A nanobody against a PucR helix-turn-helix domain

The surface this nanobody covers is mostly helical, formed by two stretches near opposite ends of the target's sequence, with alanines and a proline lying among charged side chains. The target is a PucR C-terminal helix-turn-helix domain-containing protein from Actinomycetes.

Target sequence: MSGIARSLARGPELLATLERYYAHDMHRRNTAAALNIHPRTLDYRLQRVRQLTDVDPGSARGVRILSAVVARASSGAWTT

Starting nanobody: EVQLVESGGGLVQAGGSLRLSCVASGITSISNTMAWYRQPPGNERDWVATIIGTDTYYADSVKGRFTVSRDNAKNTLYLQMNSLEPEDTATYYCWDYRTPIWGQGTLVTVSS

Computed backbone of the complex, before any changes:
């Protein structure tokens, strides 16, 4: 998990993309619309995730692993 | 409406230092994940640094010279840039995970 988080930290837009992807039930067009990008750009970003992490974001294993990373990246305010 | 405003850019001699700030408005707190990018003149925007919680990550070209940090009470992200080189010349952009949104940029020019 820390290695995957480190890889995605070098492309933080991929973290935001994954968050929207899972929030929209992995629906291609709805995700792209939410990000204000073309669906083909979404395809490229998801492929970049596969390349950087060796994890398929559309697979059951991918959802389990990448959702945990995304949850940490998207957590609330840092102030305590 | 959420806005990010970068400041602190300017002209500096090689070997010098600058501290960039990015103030977020229109939100109660900045995101757990924020980043800095830069766009050299005539080139594509490049990733510089990311902060996730307390963890920091840097592009190889700036590692050891740049430090990303934040002050949650001020809704502000910082980039401390030391040992600046002419190739660091670029417009620097703040990025926030949540929407995601970009700032308008602040120009850094490093003279030899």
């Amino acid at each position: 998990m820390s290695g995957i988080a480190r890889s995605l930290a070098r492309g933080p837009e991929l973290l935001a993309t994954l968050e929207r992807y899972y929030a929209h039930d992995m629906h291609r067009r709805n995700t792209a619309a939410a990000l204000n990008i073309h669906p083909r750009t979404l395809d490229y970003r998801l492929q970049r995730v596969r390349q950087l992490t060796d994890v398929d974001p559309g697979s059951a294993r991918g959802v389990r692993i990448l959702s945990a990373v995304v949850a940490r990246a998207s957590s609330g305010a840092w102030t305590t | 409406e959420v806005q990010l405003v970068e400041s602190g850019g300017g002209l500096v001699q090689a070997g010098g230092s600058l501290r960039l700030s990015c103030v977020a408005s229109g939100i109660t707190s900045i995101s757990n994940t924020m980043a800095w990018y830069r766009q050299p003149p005539g080139n594509e925007r490049d990733w510089v640094a990311t902060i996730i919680g307390t963890d920091t990550y840097y592009a190889d070209s700036v590692k050891g010279r740049f430090t990303v940090s934040r002050d949650n009470a001020k809704n502000t992200l910082y980039l401390q840039m030391n040992s600046l080189e002419p190739e660091d010349t670029a417009t620097y952009y703040c990025w926030d995970y949540r929407t995601p949104i970009w700032g308008q940029g602040t120009l850094v020019t490093v003279s030899s």

Numbering runs sequentially along each chain and follows no antibody scheme. Every structure and binding outcome here comes from computational prediction, not measurement. Each step alters the best design so far, called the incumbent, and changes carry forward only where stated.

Step 1. Problem: The binder's Ser29, in CDR1, has no steady contact with the target. Would S29W be considered an affinity-maturing change? Solution: No, predicted affinity stays flat. Trp29 rests against the target's Trp78, but that residue lies in the terminal loop, where extra packing may be worth little.

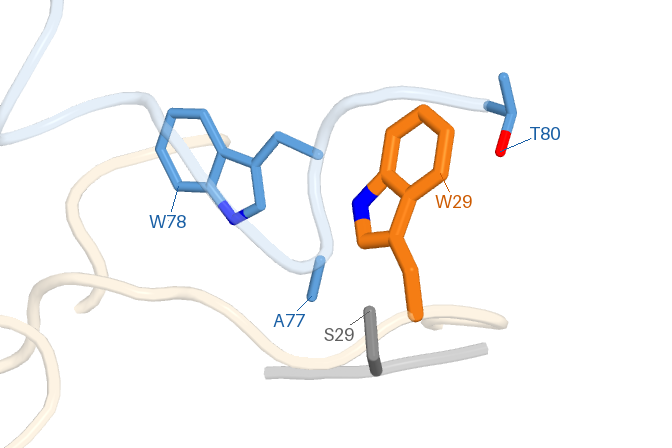
S29W near target Ala77, Trp78 and Thr80, with the old side chain gray, the new one orange and target residues blue. Here and below, any dashes link polar atoms that lie close in one sampled model; the description keeps to bonds found in a majority of the models.

Step 2. Problem: In the binder's CDR1, Thr33 hydrogen-bonds to the backbone of target Ala73, while Met34 makes no lasting contact. In CDR3, the Arg98 backbone bonds to target Arg20. Suppose T33Y/M34Y/R98E were present. Would this become a poorer binder? Solution: Yes, a far poorer one is predicted. No reliable bound arrangement emerges. A tyrosine may be too bulky to replace Thr33, but the three effects cannot be separated.

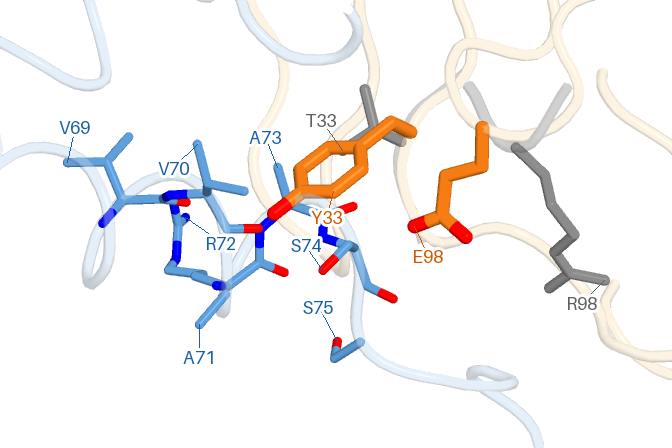
R98E and T33Y overlaid on the incumbent's pose, beside target Val69 through Ser75.

Step 3. Problem: The binder's Trp95, in CDR3, covers target Pro12, Glu13 and Ala16, while its Ser31 (CDR1) and Gly53 (CDR2) have no steady partners. Would S31I/G53M/W95Y be a step backward? Solution: Yes, predicted binding worsens sharply. The nanobody cannot be placed with confidence. Tyrosine may cover this helix less fully than tryptophan, though either of the other changes could be responsible.

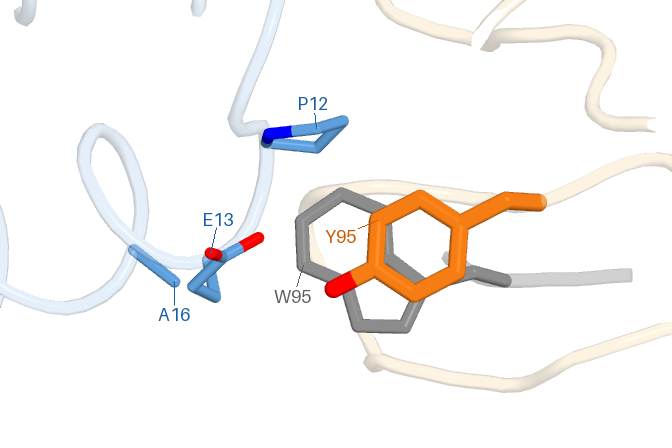
W95Y beside target Pro12, Glu13 and Ala16.

Step 4. Problem: The binder's Tyr97, in CDR3, lies against target Leu15, Ala16, Glu19, Ala73 and Ser74. How would you describe the impact of Y97L on binding? Solution: Positive, the prediction suggests, and Y97L joins the incumbent. Leu97 keeps all those partners except Glu19. Elsewhere, binder Asn32 gains a backbone hydrogen bond with target Ser75, binder Asp60 forms a salt bridge with target Arg10, and binder Arg98 meets target Ser74. The bridge from binder Asp55 to target Arg72 is lost. A compact aliphatic side chain probably suits this largely nonpolar patch, letting the neighboring loops settle.

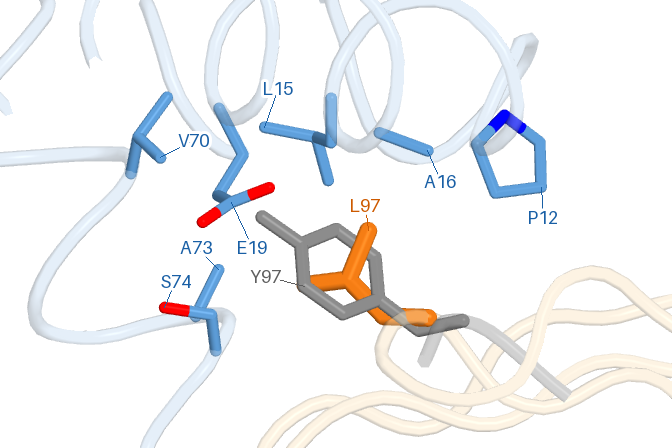
Y97L among target Leu15, Ala16, Glu19, Ala73 and Ser74.

Step 5. Problem: In the binder's CDR1, Ile30 touches target Trp78, while Asn32 and Thr33 hydrogen-bond to the target backbone at Arg72, Ala73 and Ser75. Is I30R/N32D/T33D predicted to strengthen or weaken binding? Solution: Predicted to weaken it greatly, leaving no dependable pose. Aspartate side chains normally cannot donate hydrogen bonds to backbone carbonyls, which is a plausible cause, although Arg30 may also contribute.

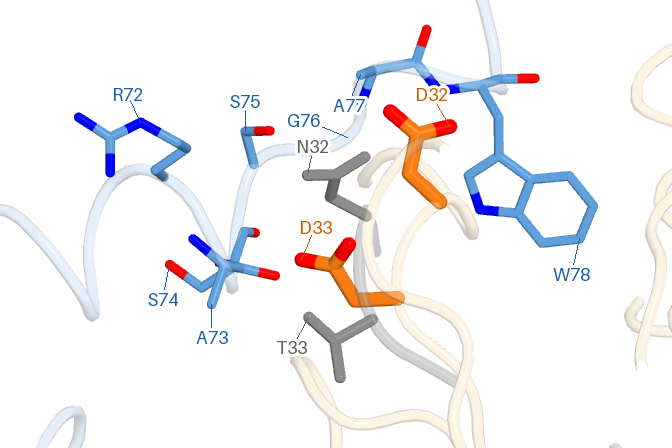
N32D and T33D overlaid on the incumbent's pose, beside target Arg72 through Trp78.

Step 6. Problem: The binder's Thr50, in CDR2, sits against target Ala9 and hydrogen-bonds to its backbone. Would T50F be considered an affinity-maturing change? Solution: No, it severely erodes predicted affinity, and the binder's placement becomes uncertain. Phenylalanine lacks the bonding hydroxyl, and its ring probably finds no room so close to the helix.

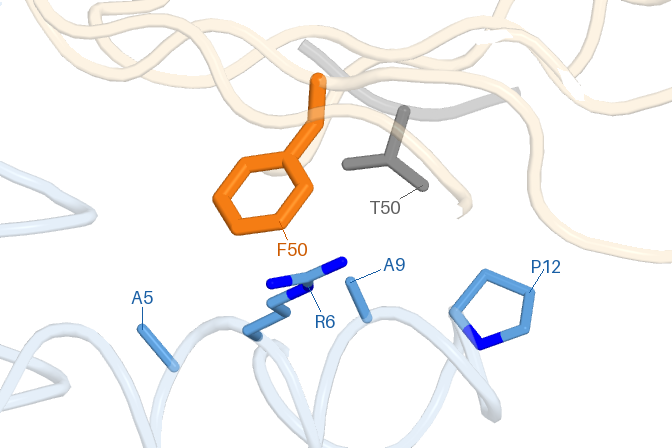
T50F beside target Ala5, Arg6, Ala9 and Pro12.

Step 7. Problem: With Leu97 in place, the binder's Ser29 still lacks a steady partner. Suppose S29W were present now. Would this become a poorer binder? Solution: No, it is expected to be about as good as before. Trp29 again meets target Trp78, and again this peripheral contact seems to add little.

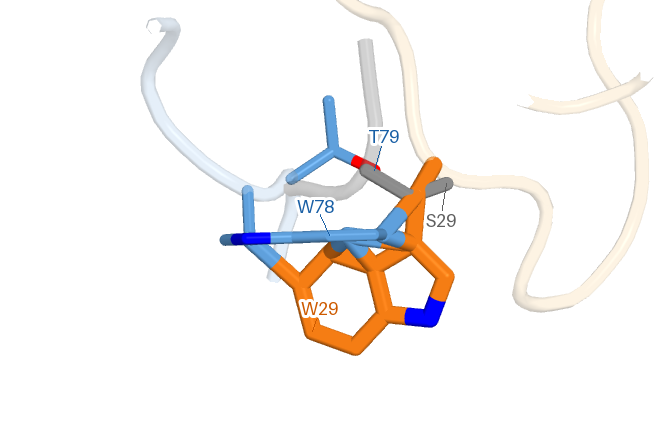
S29W near target Trp78 and Thr79.

Step 8. Problem: The binder's Ile52, in CDR2, presses against target Ala9. Would I52V be a step backward? Solution: Yes, modelled binding worsens. Val52 only grazes target Ala9 and Ala73. Alanines offer little reach of their own, so removing even one carbon from the binder probably loosens the fit.

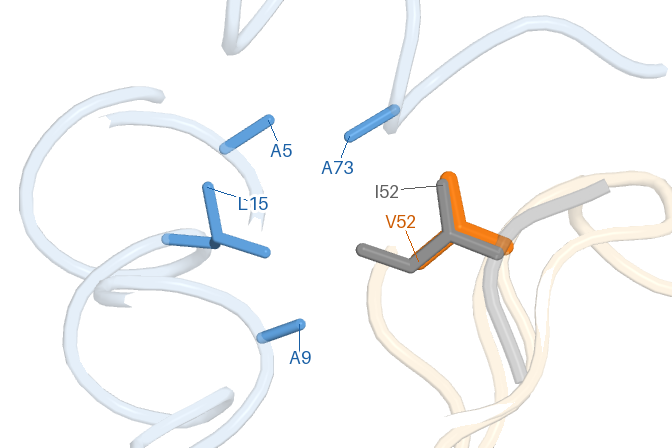
I52V near target Ala5, Ala9, Leu15 and Ala73.

Step 9. Problem: The binder's Ile30 touches target Trp78, its Leu97 lies against target Leu15, Ala16, Ala73 and Ser74, and its Pro100 (CDR3) currently has no steady contact. How would you describe the impact of I30S/L97F/P100E? Solution: Negative for predicted binding. Ser30 hydrogen-bonds to target Trp78, Phe97 also reaches target Glu19, and Glu100 touches target Ala16 and forms a salt bridge with Arg20. Binder Asp55 regains its bridge to target Arg72, but binder Ile52 and Arg98 lose their packing against target Ala9 and Ser74, respectively. Exposed polar bonds may not repay that lost fit, though no single change can be blamed.

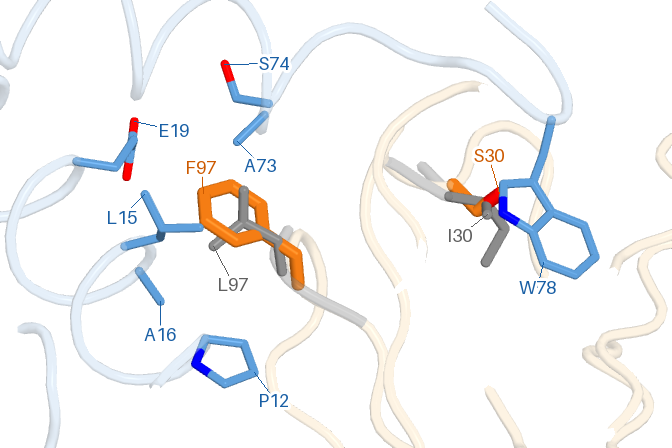
L97F and I30S with target Leu15, Ala16, Glu19, Ala73, Ser74 and Trp78.

Step 10. Problem: The binder's Ser29 in CDR1, and Thr99 and Pro100 in CDR3, all lack steady target contacts. Is S29W/T99S/P100L predicted to strengthen or weaken binding? Solution: Predicted to strengthen it, and all three changes enter the incumbent. Leu100 lies against target Arg20 and Leu35, Trp29 meets target Trp78, and Ser99 stays unengaged. Binder Ile30 also gains a backbone hydrogen bond with target Ala77. Leucine plausibly extends the nonpolar interface along the arginine's carbon chain, but this step does not isolate its effect.

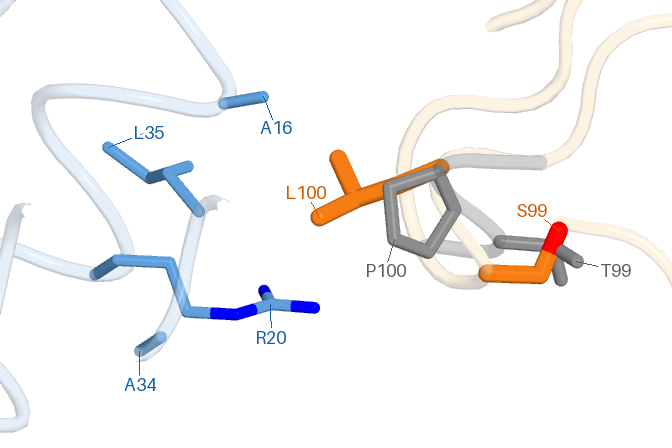
P100L and T99S near target Ala16, Arg20, Ala34 and Leu35.

Step 11. Problem: The binder's Tyr58, in CDR2, hydrogen-bonds through its backbone to target Arg10. Would Y58A be considered an affinity-maturing change? Solution: No, computed affinity stays flat. Ala58 merely brushes that arginine, which suggests that neither the ring nor the bond matters much here.

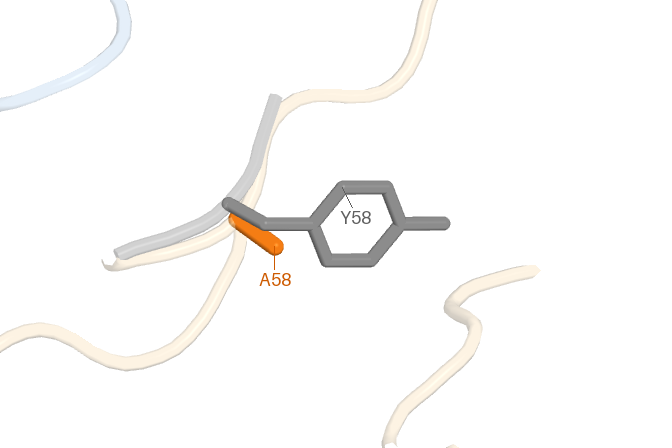
Y58A, with no target residue near enough to be drawn.

Step 12. Problem: The binder's Thr33 bonds to the backbone of target Ala73, and its Leu97 touches target Leu15, Ala16 and Ser74. Its Arg98 bonds to target Arg20 and Ser74 and lies against Ser74 and Gly76. Suppose T33M/L97M/R98S were present. Would this become a poorer binder? Solution: Yes, a poorer one is predicted. Met33 trades its hydrogen bond for contact with target Pro12 and Leu15, Met97 exchanges target Ser74 for Glu19, and Ser98 keeps only its backbone bond to target Arg20. Binder Thr28 now touches target Thr79, but binder Ile30 and Asn32 lose backbone bonds to target Ala77 and Ser75. Together the changes seem to loosen the hold on the target's C-terminal stretch.

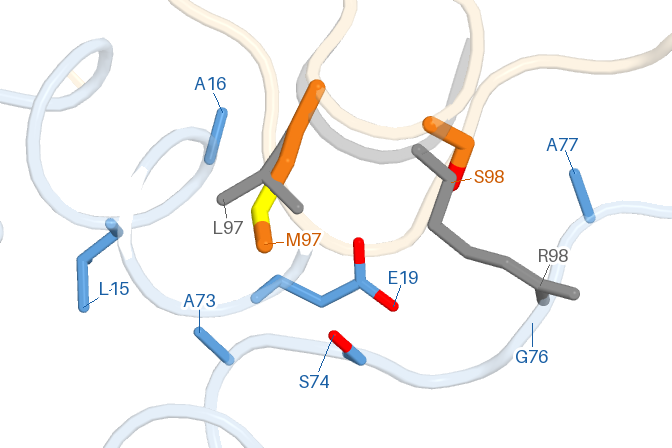
L97M and R98S with target Leu15, Ala16, Glu19, Ser74 and Gly76.

Step 13. Problem: The binder's Tyr57, in CDR2, rests on target Arg6 and Ala9. Would Y57V be a step backward? Solution: No, a step forward in predicted binding, and the incumbent takes on Y57V. Val57 nestles against target Ala9 and Arg10, while binder Ile52 and Asp55 gain contact with target Met1. The smaller side chain may let CDR2 fit more closely around the target's N-terminal end.

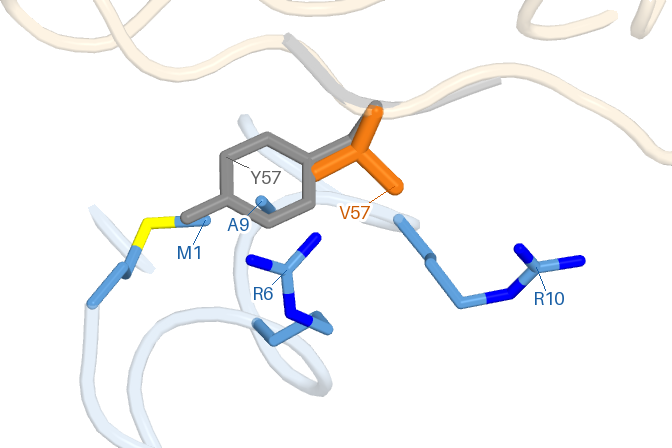
Y57V beside target Met1, Arg6, Ala9 and Arg10.

Step 14. Problem: In CDR1, the binder's Thr28 hydrogen-bonds to the backbone of target Thr79, and its Trp29 now touches target Ala77 and Thr79. Its Trp95 covers target Pro12 and Ala16. How would you describe the impact of T28L/W29I/W95M? Solution: Strongly negative, by prediction, with no trustworthy pose. As in step 3, losing the broad ring over the target's proline is a possible cause, but so is losing the Thr28 hydroxyl, and neither is tested alone.

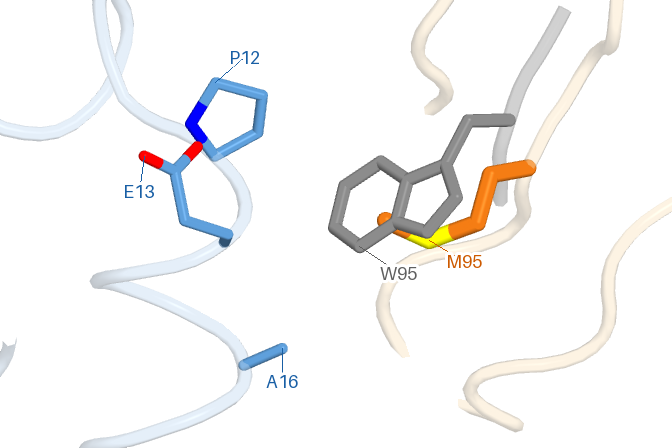
W95M beside target Pro12, Glu13 and Ala16.

Step 15. Problem: The binder's Leu100 lies against target Arg20 and Leu35. Is L100D predicted to strengthen or weaken binding? Solution: Predicted to weaken it. Asp100 hardly reaches either residue, and binder Arg98 loses its backbone bond to target Arg20, although binder Leu97 regains target Ala73. Despite the nearby positive charge, this site appears to prefer nonpolar packing to a short carboxylate.

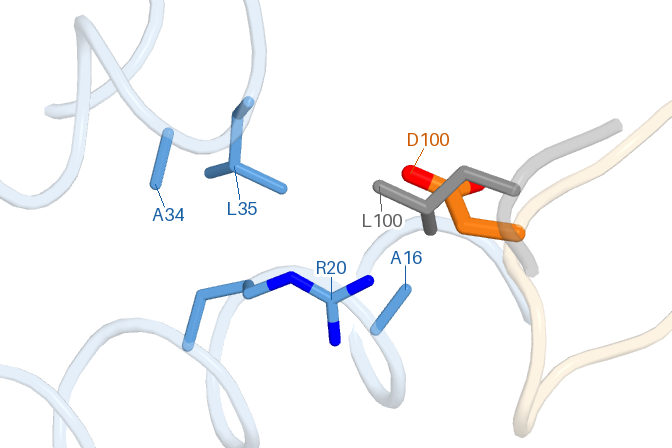
L100D near target Ala16, Arg20, Ala34 and Leu35.

Step 16. Problem: The binder's Trp29 leans on target Ala77 and Thr79. Would the reversion W29S be considered an affinity-maturing change? Solution: No, expected affinity stays flat, and Trp29 remains. Ser29 has no steady contact, so the tryptophan's packing appears dispensable, in agreement with steps 1 and 7.

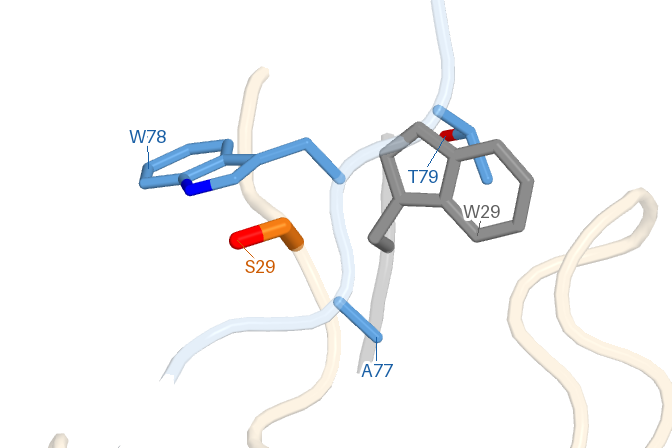
W29S near target Ala77, Trp78 and Thr79.

Step 17. Problem: The binder's Leu100 still contacts target Arg20 and Leu35. Suppose L100W were present. Would this become a poorer binder? Solution: Yes, a much poorer one in the prediction. Trp100 keeps both partners and adds target Ala16, and binder Asn75 gains packing and a hydrogen bond with target Thr79. However, binder Arg98 again loses its backbone bond to target Arg20. The large ring may displace that target arginine or CDR3, though the contacts do not fully explain so large a decline.

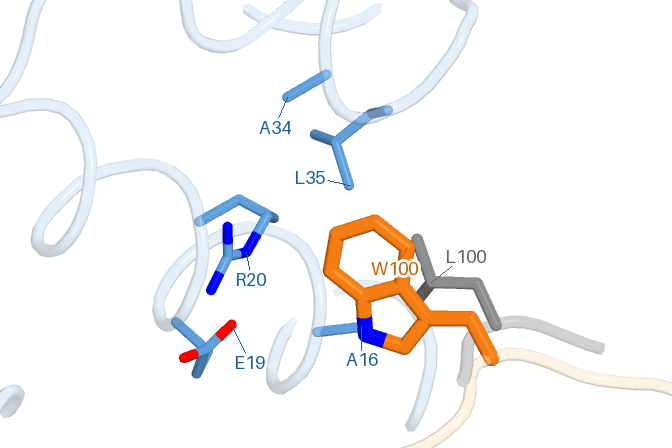
L100W among target Ala16, Glu19, Arg20, Ala34 and Leu35.

Step 18. Problem: The binder's Asn32 bonds to the target backbone at Arg72 and Ser75. Its Leu97 touches target Leu15, Ala16 and Ser74, and its Leu100 touches target Arg20 and Leu35. Would N32T/L97H/L100Y be a step backward? Solution: Yes, predicted binding worsens greatly. Thr32 gives up target Arg72 for contact with Ala73 and extra bonds to Ser75. His97 adds a bond to the backbone of target Ala16, and Tyr100 exchanges target Leu35 for Ala16. Binder Ile52 regains target Ala9, but the bond from binder Arg98 to target Arg20 disappears. Bulk at binder position 100 and polarity at 97 are plausible costs, though their shares are unknown.

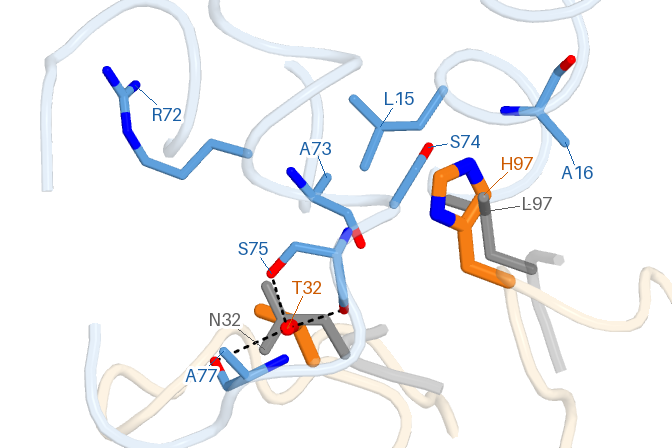
L97H and N32T with target Leu15, Ala16, Arg72, Ala73, Ser74 and Ser75.

The best design overall is the incumbent from step 13. It carries S29W/Y57V/Y97L/T99S/P100L, has a confidently modelled interface, and is predicted to bind far better than the starting nanobody.

Final sequence: EVQLVESGGGLVQAGGSLRLSCVASGITWISNTMAWYRQPPGNERDWVATIIGTDTVYADSVKGRFTVSRDNAKNTLYLQMNSLEPEDTATYYCWDLRSLIWGQGTLVTVSS

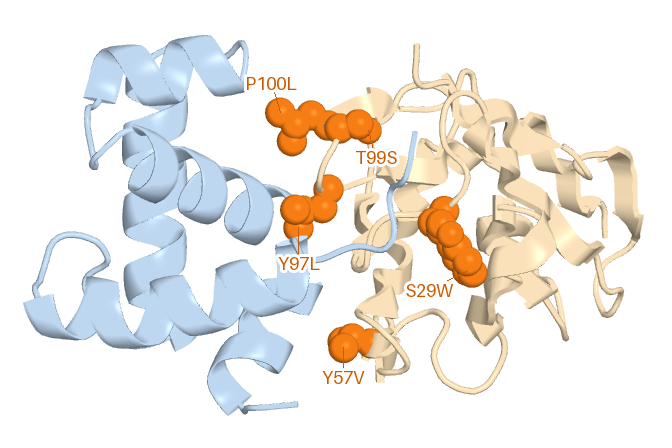
The final complex, with the target pale blue, the binder pale orange and side chains that differ from the start as orange spheres.

The predictions favor closely fitting, moderately sized aliphatic side chains against this target's helices. On the binder, that means Leu97 over target Leu15, Ala16 and Ser74, Val57 over target Ala9 and Arg10, and Leu100 over target Arg20 and Leu35. Size matters in both directions: tyrosine fares worse than the smaller residues at binder positions 57 and 97, yet isoleucine beats valine at 52.

They also favor keeping the small polar binder residues that bond to the target's backbone, Asn32, Thr33 and Thr50, along with the broad ring of Trp95 over target Pro12. Of these, only Thr50 is tested alone. The binder's Ala35, Tyr37 and Trp47 surround the same proline but are never varied, while its positions 29 and 58 tolerate the alternatives tried singly.

The predictions argue against a large ring at binder position 50, against an acid or an aromatic at 100, and, less directly, against disturbing the bond between the binder's Arg98 backbone and target Arg20. Added contacts appear to help only when the surrounding fit survives.